Side-chain replacements in a minibinder for a Bacteroidota response regulator

The target, a response regulator from Bacteroidota or possibly one domain of it: MLKVLIVDDDNDLLEMVSLILQTHGMEVLSLNDHTDFFTALSNYKPDLVVLDIYLNDADGRELCRQLKKTEEFSGTPVLLYSAGHISPSSIEDCQANDFLQKPFNISVLLNRIHQQVPQPG

The starting binder, 70 residues long: SLRERIELAERALEVLEEIIERLEEELEEGGEDSEELEEKYRRYRWYRQNKEEAYEYYERLMERMEEEEQ

Backbone model:
């Protein structure tokens, strides 16, 4: 069962996305801010992280950068997303594995998750 | 289990309906700023599109459940 950690300060989005991913057989832990992000990484050990760039008092790109520099977590794929203008170089600089521009359908998110964590053949 | 996925899909549809209904009420109120109104309309369209997709998936889960009950 695929374990997904999703972080976004929009509670409506968190609830909707979490339920839909679960209907597709995923386990989901959702956080509405960055405070417990690294604690959750350590305890939950997700297979993939979905992370909004613009969080209240944090930048998802910086969280991604810190995650990728931590040996325990550096192999974990990170999908960033945002409604705002985001330069491609800033996505590359934080070593994110993919970026989704809002608005996106959840079916697109599902496909991108499976692209990052493919079944071995 | 398939039953658990169907129950989760029903919850997802209920949540989407509540969000959509709330946005419809906000759009009728008419936010004063045209940029604010356009943002609410984008959110409304986004949740409606995802509700449509979620409903189609729910129907497929229900079809599978009926097949397994044979």
């Amino acid at each position: 069962m695929l374990k997904v950690l999703i972080v976004d300060d929009d509670n409506d989005l968190l609830e909707m996305v979490s339920l839909i991913l679960q209907t597709h057989g995923m386990e989901v832990l959702s956080l509405n801010d960055h405070t417990d992000f690294f604690t959750a990484l350590s305890n939950y050990k997700p297979d993939l992280v979905v992370l909004d760039i613009y969080l209240n008092d944090a930048d998802g790109r910086e969280l991604c950068r810190q995650l990728k520099k931590t040996e325990e977590f550096s192999g974990t794929p990170v999908l960033l997303y945002s409604a705002g203008h985001i330069s491609p170089s800033s996505i590359e600089d934080c070593q994110a594995n993919d970026f989704l521009q809002k608005p996106f359908n959840i079916s697109v998110l599902l496909n991108r998750i499976h692209q990052q964590v493919p079944q071995p053949g | 289990s398939l039953r658990e996925r169907i129950e989760l899909a029903e919850r997802a549809l209920e949540v989407l309906e509540e969000i959509i209904e709330r946005l419809e009420e906000e759009l009728e109120e008419g936010g004063e700023d045209s940029e604010e109104l356009e943002e609410k309309y984008r959110r409304y369209r986004w949740y409606r599109q995802n509700k449509e997709e979620a409903y189609e998936y729910y129907e497929r889960l229900m079809e599978r459940m009926e097949e397994e009950e044979q």

The site on the target has a hydrophobic middle (Leu13, Met16, Leu19, Ile20), with acidic Asp10, Asp12 and Glu15 toward one end and Gln22, Thr23 and His24 toward the other. Alongside runs the stretch from Pro103 to Ser107, where a loop enters a helix. The binder lays two helices across this surface. All structures here are predicted, and every verdict on binding is calculated from them, not measured.

Design 1. Y47L and Y57N replace two tyrosines on the binder's second helix. Tyr47 packs against target Met16 and hydrogen-bonds to the Leu13 backbone, while Tyr57 lies against target Thr23 and His24, bonding to the Thr23 backbone. The pair is computed to be unfavorable, so the starting binder remains the current lead. Leu47 keeps only the Met16 contact, and Asn57 bonds to Thr23 but packs only against His24. Losing ring surface at either position may be the cost.

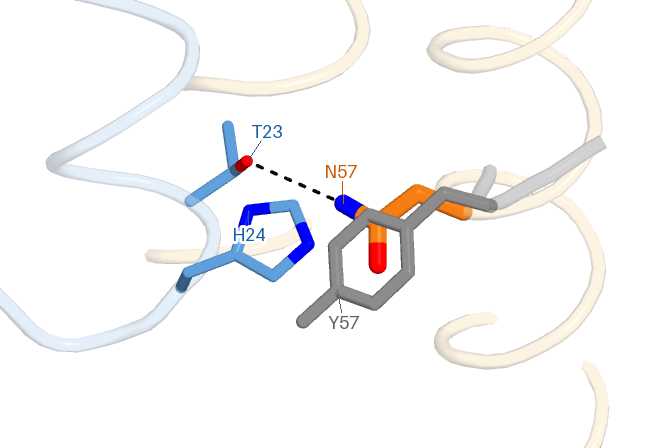
Y57N beside target Thr23 and His24, with the old side chain in gray, the new one in orange and target residues in blue. In every panel, a dashed line is a polar contact in that particular model; some don't hold up in repeat predictions, and the text doesn't count them.

Design 2. L8I changes a first-helix leucine touching target Gln22. W46F changes a tryptophan that covers target Leu13, Met16, Pro103 and Phe104 and bonds to the Phe104 backbone. This combination is computed to be favorable and becomes the current lead. Ile8 reaches Leu19 and Thr23 as well as Gln22. Phe46 keeps all four packing partners without the hydrogen bond, and binder Asn50 now touches Met16. Better hydrophobic fit is a plausible reason, though neither replacement is tested alone.

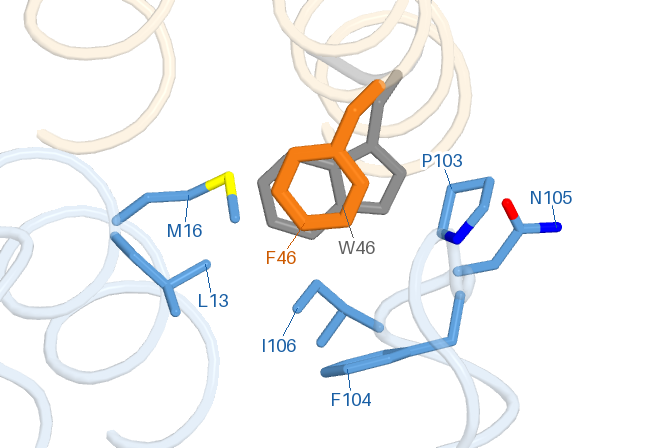
W46F among target Leu13, Met16 and Pro103 to Ile106.

Design 3. A12F, I19R and Q49N alter binder residues that meet target Leu19, Asp12 and Asn105, respectively, the last through a hydrogen bond. The result is computed to be strongly unfavorable. No reliable bound arrangement emerges, so there are no new contacts to read. One possibility is that a phenyl ring cannot fit where alanine's methyl group sat.

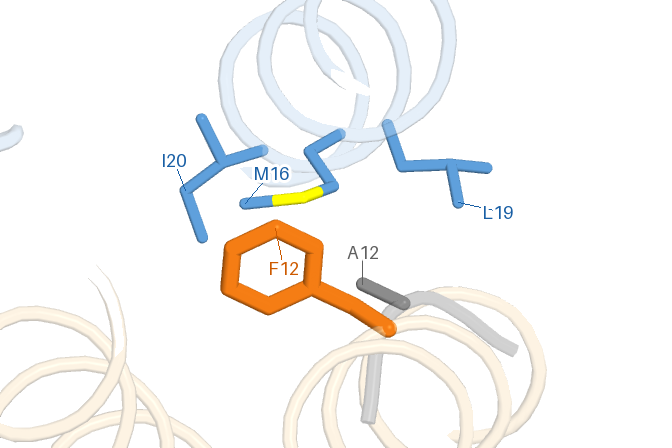
A12F near target Met16, Leu19 and Ile20.

Design 4. I19F and E53F introduce two rings. Binder Ile19 rests against target Asp12, and Glu53 hydrogen-bonds to target Asn105 and Ser107. Together they are computed to be unfavorable by a wide margin. Phe19 still touches Asp12, while Phe53 trades the hydrogen bonds for packing against His24, Ile106, Ser107 and Leu110. Binder Tyr57 also loses its bond to Thr23, suggesting that the added bulk disturbs how the helices sit.

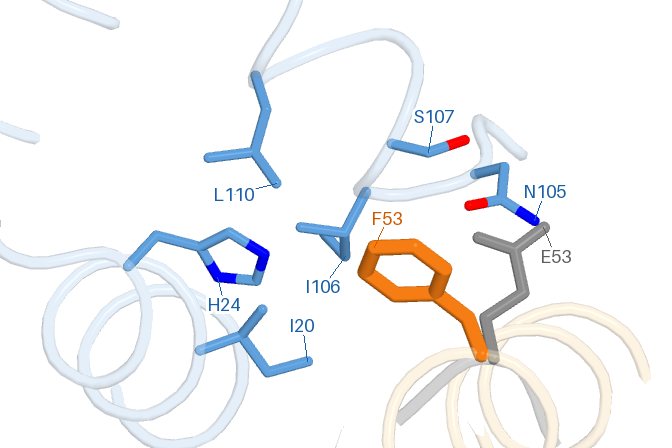
E53F with target Ile20, His24, Asn105, Ile106, Ser107 and Leu110.

Design 5. R43H replaces an arginine that forms salt bridges with target Asp10 and Asp12. Y47F removes the hydroxyl from a ring that lies against target Asp12, Leu13 and Met16 and bonds to the Leu13 backbone. The computed effect is neutral, and the current lead stays. His43 only grazes Asp10, whereas Phe47 retains the packing. The ring seems to matter more than its hydroxyl, and the salt bridges may add little because water competes for these charges.

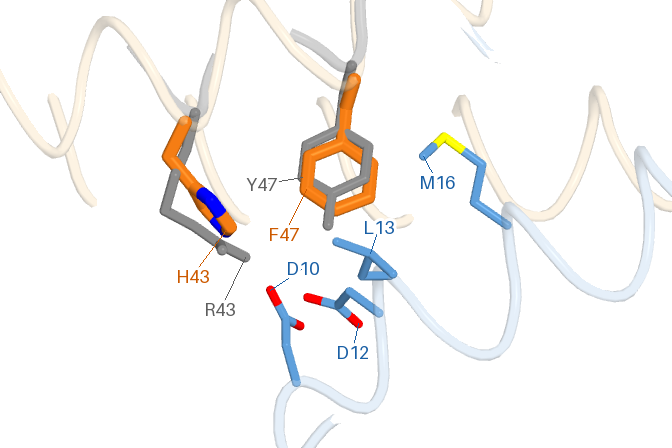
Y47F and R43H facing target Asp10, Asp12, Leu13 and Met16.

Design 6. I8T, R11E and E53R make one position polar and reverse two charges. Binder Ile8 contacts target Leu19, Gln22 and Thr23, Arg11 pairs with target Glu15 and touches Leu19, and Glu53 bonds to target Asn105 and Ser107. The set is computed to be unfavorable. Thr8 keeps the same neighbors, but Glu11 loses the salt bridge and Arg53 makes neither hydrogen bond. Repulsion between Glu11 and the target's Glu15 could contribute.

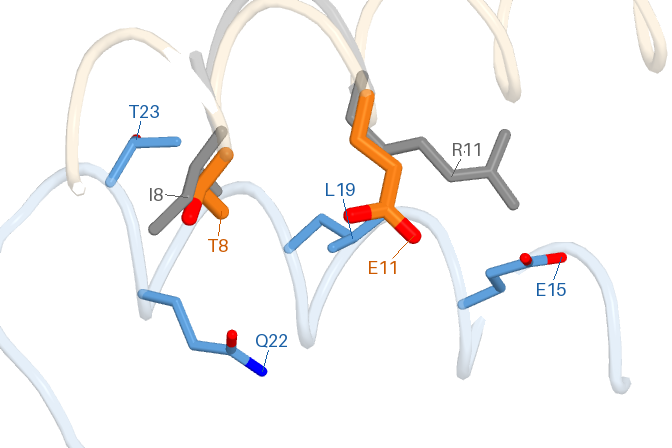
I8T and R11E beside target Glu15, Leu19, Gln22 and Thr23.

Design 7. Q49E and E53I change two binder residues that hydrogen-bond to target Asn105, with Glu53 also bonding to Ser107. Predicted binding is essentially unchanged, and neither is kept. Glu49 has no consistent partner, while Ile53 packs against Asn105 and Ile106, and binder Asn50 gains contact with Asn105. These hydrogen bonds are apparently dispensable here, perhaps because compact packing compensates.

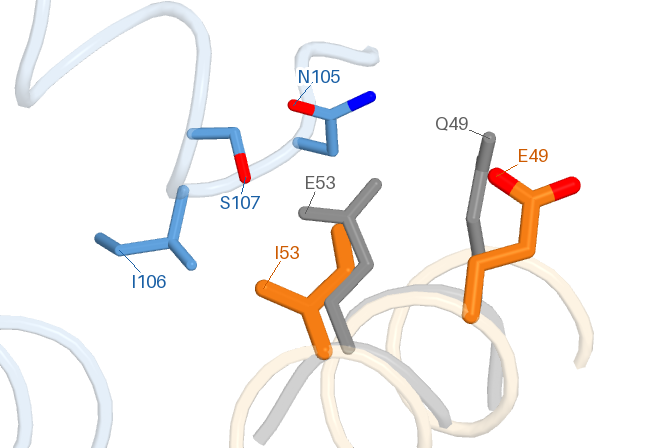
E53I and Q49E along target Asn105, Ile106 and Ser107.

Design 8. L16F, Y47E and Q49L come together. Binder Leu16 and Tyr47 both touch target Met16, Tyr47 also meets Asp12 and Leu13, and Gln49 bonds to target Asn105. This design is computed to be highly unfavorable. The model cannot place it with confidence, which leaves the cause open. A carboxylate at position 47, between hydrophobic side chains and an aspartate, is a chemically reasonable suspect, as is crowding by Phe16.

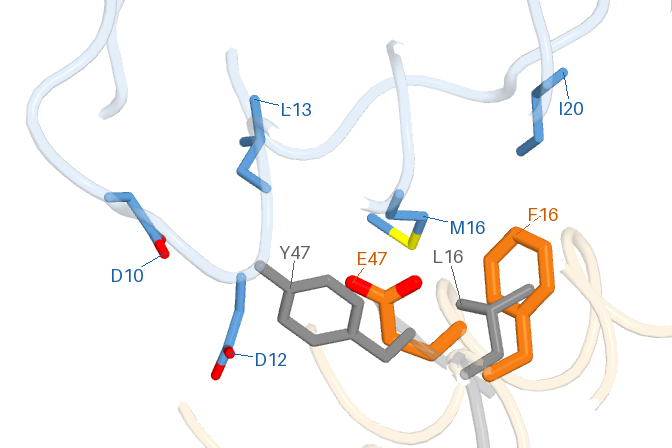
Y47E and L16F near target Asp10, Asp12, Leu13, Met16 and Ile20.

Design 9. R5K shortens a side chain that bonds to the backbone of target Thr23, and A12N enlarges one that sits against target Leu19. The two are computed to be markedly unfavorable. Lys5 hardly reaches Thr23, and Asn12 presses against both Leu19 and Ile20. Burying a polar amide among leucine and isoleucine side chains is probably costly, although the lost hydrogen bond may share the blame.

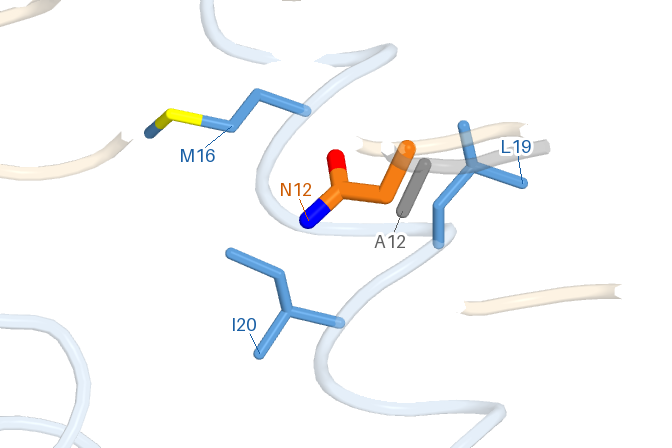
A12N against target Met16, Leu19 and Ile20.

Design 10. Of Y41K, R43L and Y57H, the first lies away from the contact surface. Binder Arg43 bridges to target Asp10 and Asp12, and Tyr57 engages target Thr23 and His24. The calculation shows no clear difference, so the current lead holds. Neither Lys41 nor Leu43 engages the target, but His57 reproduces tyrosine's packing and backbone bond, and binder Arg5 gains contact with His24. A smaller ring appears sufficient at position 57.

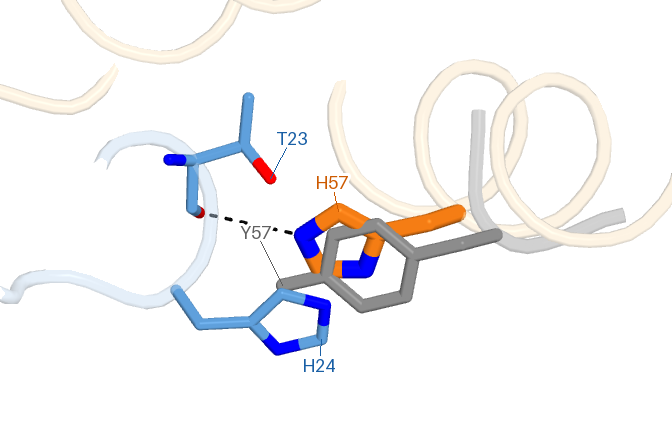
Y57H next to target Thr23 and His24.

Design 11. I8V, R22Q and N50H affect three parts of the site. Binder Ile8 touches target Leu19, Gln22 and Thr23, and Arg22 forms a salt bridge with target Asp12. Asn50 contacts target Met16 and bonds to the backbone of Phe104 and Ile106. A large unfavorable shift is computed. Val8 and His50 preserve their predecessors' contacts, with His50 adding packing against Ile106, but Gln22 of the binder no longer reaches the target. The missing salt bridge is the most visible explanation, though histidine's bulk could also matter.

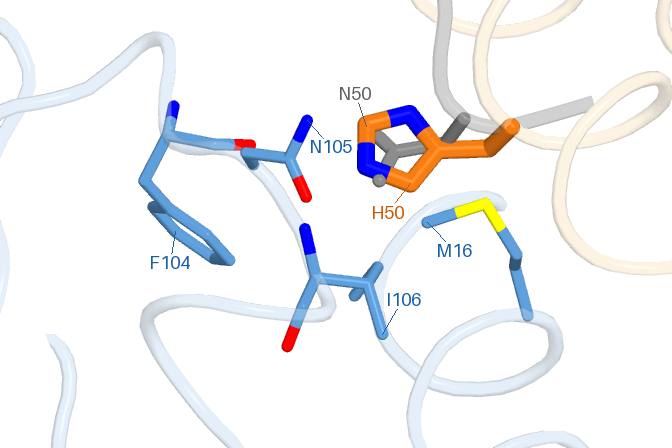
N50H with target Met16, Phe104, Asn105 and Ile106.

Design 12. L16I, Q49S and Y57H replace binder residues that contact target Met16, Asn105, and Thr23 with His24, respectively. The trio is computed to be favorable, and all three enter the current lead. Ile16 still packs against Met16, Ser49 still bonds to Asn105, and His57 keeps tyrosine's interactions, while binder Arg5 adds contact with His24. Such similar contacts do not explain the gain. Since Y57H was part of a neutral set in design 10, subtler fit at position 16 or 49 may be involved.

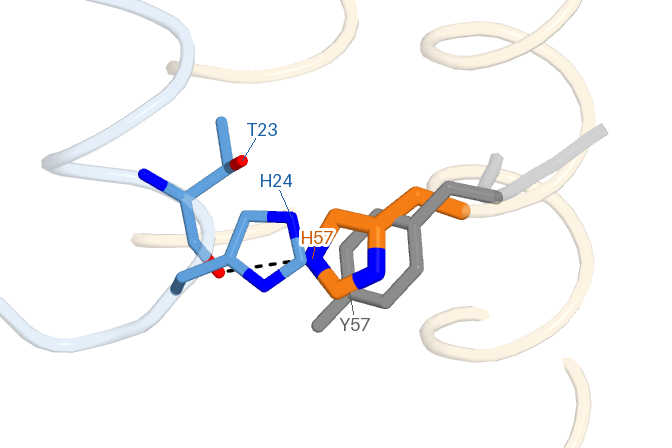
Y57H alongside target Thr23 and His24.

Design 13. S34G and E52A change binder positions with no lasting target contact, and R43A truncates the arginine paired with target Asp10 and Asp12. The outcome is computed to be neither favorable nor unfavorable, and nothing is carried forward. None of the new residues holds a contact, and binder Tyr47 slips away from Asp12. As with histidine and leucine, tolerance of alanine implies that Arg43 contributes little.

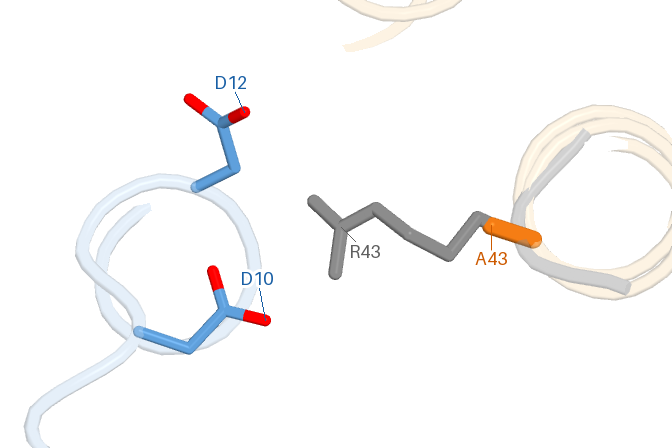
R43A opposite target Asp10 and Asp12.

Design 14. V15H replaces a binder valine lying against target Glu15 and Leu19, while M62K is outside the interface. Computed binding stays about level, leaving the current lead in place. His15 bonds to the backbone of target Asp12 and packs against Asp12, Glu15 and Met16, but gives up Leu19. Binder Tyr47 loses Asp12 and Arg5 gains packing against Thr23, so gains and losses may cancel.

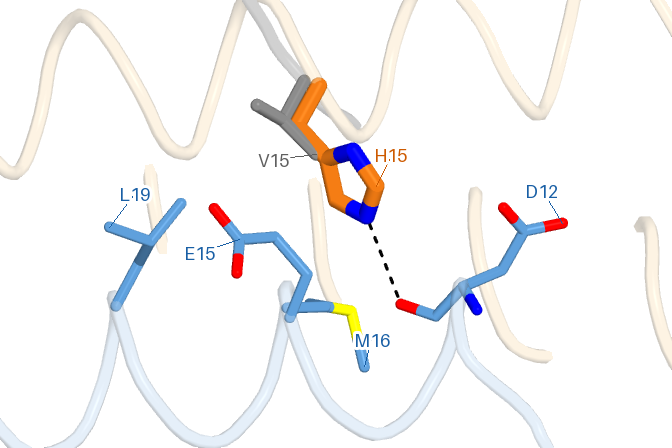
V15H among target Asp12, Glu15, Met16 and Leu19.

Design 15. R22H, E53Q and L61V replace the binder's Arg22, paired with target Asp12, its Glu53, bonded to target Asn105 and Ser107, and its Leu61, which just brushes target Thr23. Their joint effect is computed to be severely unfavorable. The predicted complex is too uncertain to interpret. Because position 53 accepted isoleucine in design 7, and design 11 also lacked Arg22, suspicion falls mainly on that arginine's loss.

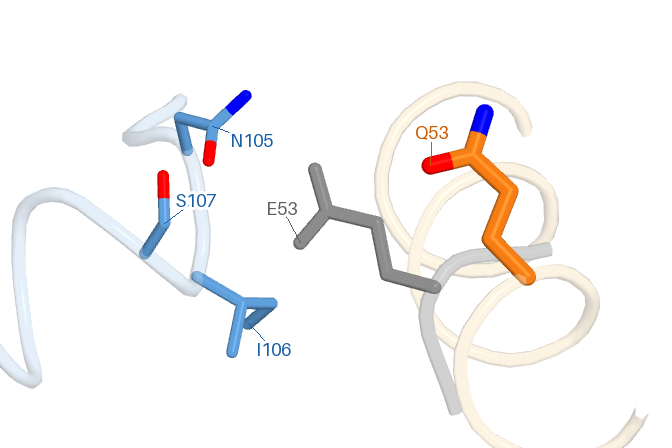
E53Q near target Asn105, Ile106 and Ser107.

Design 16. V15H again replaces the valine against target Glu15 and Leu19, now with E56D at a binder position that has no regular partner. The prediction is neutral, and neither is adopted. His15 bonds to the Asp12 backbone and touches Glu15 and Met16, while binder Tyr47 again loses Asp12. The repeat supports an even exchange at position 15.

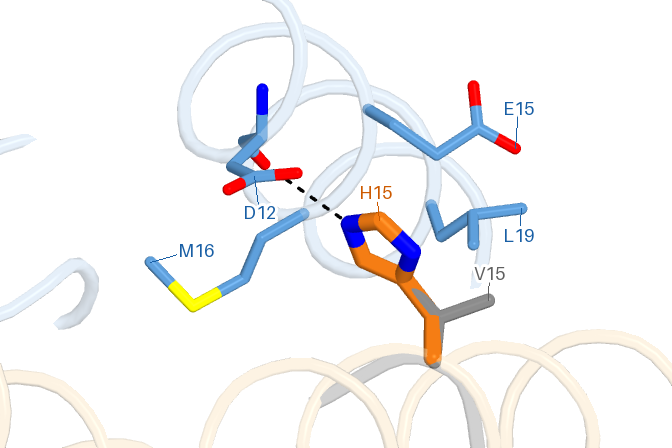
V15H beside target Asp12, Glu15, Met16 and Leu19.

Design 17. N50T and E53K change neighboring turns of the binder's second helix. Asn50 touches target Met16 and Asn105 and bonds to the Ile106 backbone, and Glu53 bonds to target Asn105 and Ser107. These replacements are computed to be unfavorable. Thr50 retains only Met16, Lys53 only packs against Ile106, and binder Ser49 loses its bond to Asn105. Stripping all the hydrogen bonds from this stretch at once probably loosens the helix's hold.

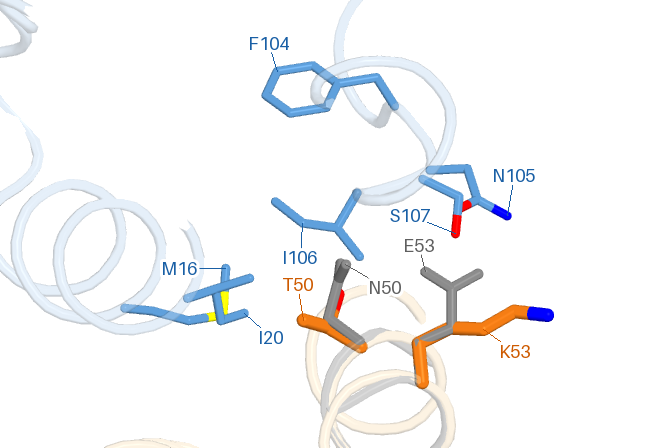
N50T and E53K with target Met16, Ile20 and Phe104 to Ser107.

The best design overall is design 12, which carries L8I, L16I, W46F, Q49S and Y57H. Its interface is predicted with confidence, and it is computed to be favorable relative to the start.

Its sequence: SLRERIEIAERALEVIEEIIERLEEELEEGGEDSEELEEKYRRYRFYRSNKEEAYEHYERLMERMEEEEQ

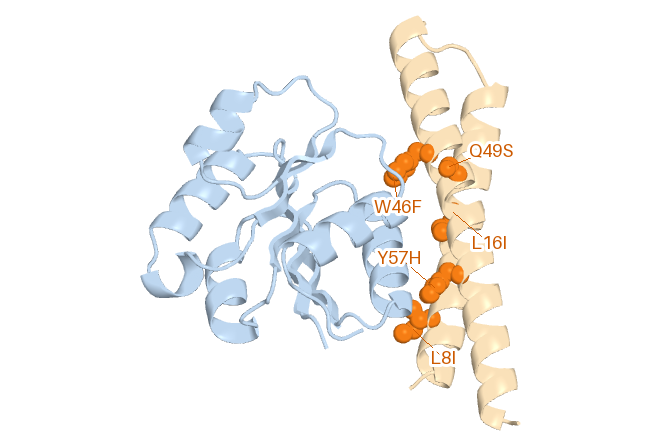
The whole final complex, with the target pale blue, the binder pale orange and side chains that differ from the start as orange spheres.

Because the replacements came in groups, the lessons for single positions remain inferences. The predictions favor a binder that covers target Leu13, Met16 and Leu19 with well-fitted nonpolar groups: isoleucine at binder positions 8 and 16, alanine at 12, phenylalanine at 46 and an aromatic ring at 47. Around that core they favor Ile19 and Arg22 facing target Asp12, and Arg5 with a histidine or tyrosine at 57 facing target Thr23 and His24. Along target Asn105 to Ser107, they favor binder Ser49, Asn50 and Glu53, though isoleucine at 53 is tolerated. Binder position 43 is permissive despite its salt bridges, and 15 accepts histidine.

The predictions argue against larger or polar residues at binder position 12, bulkier ones at 19, losing Arg22, giving up the ring at 47, and placing a positive charge or a phenyl ring at 53.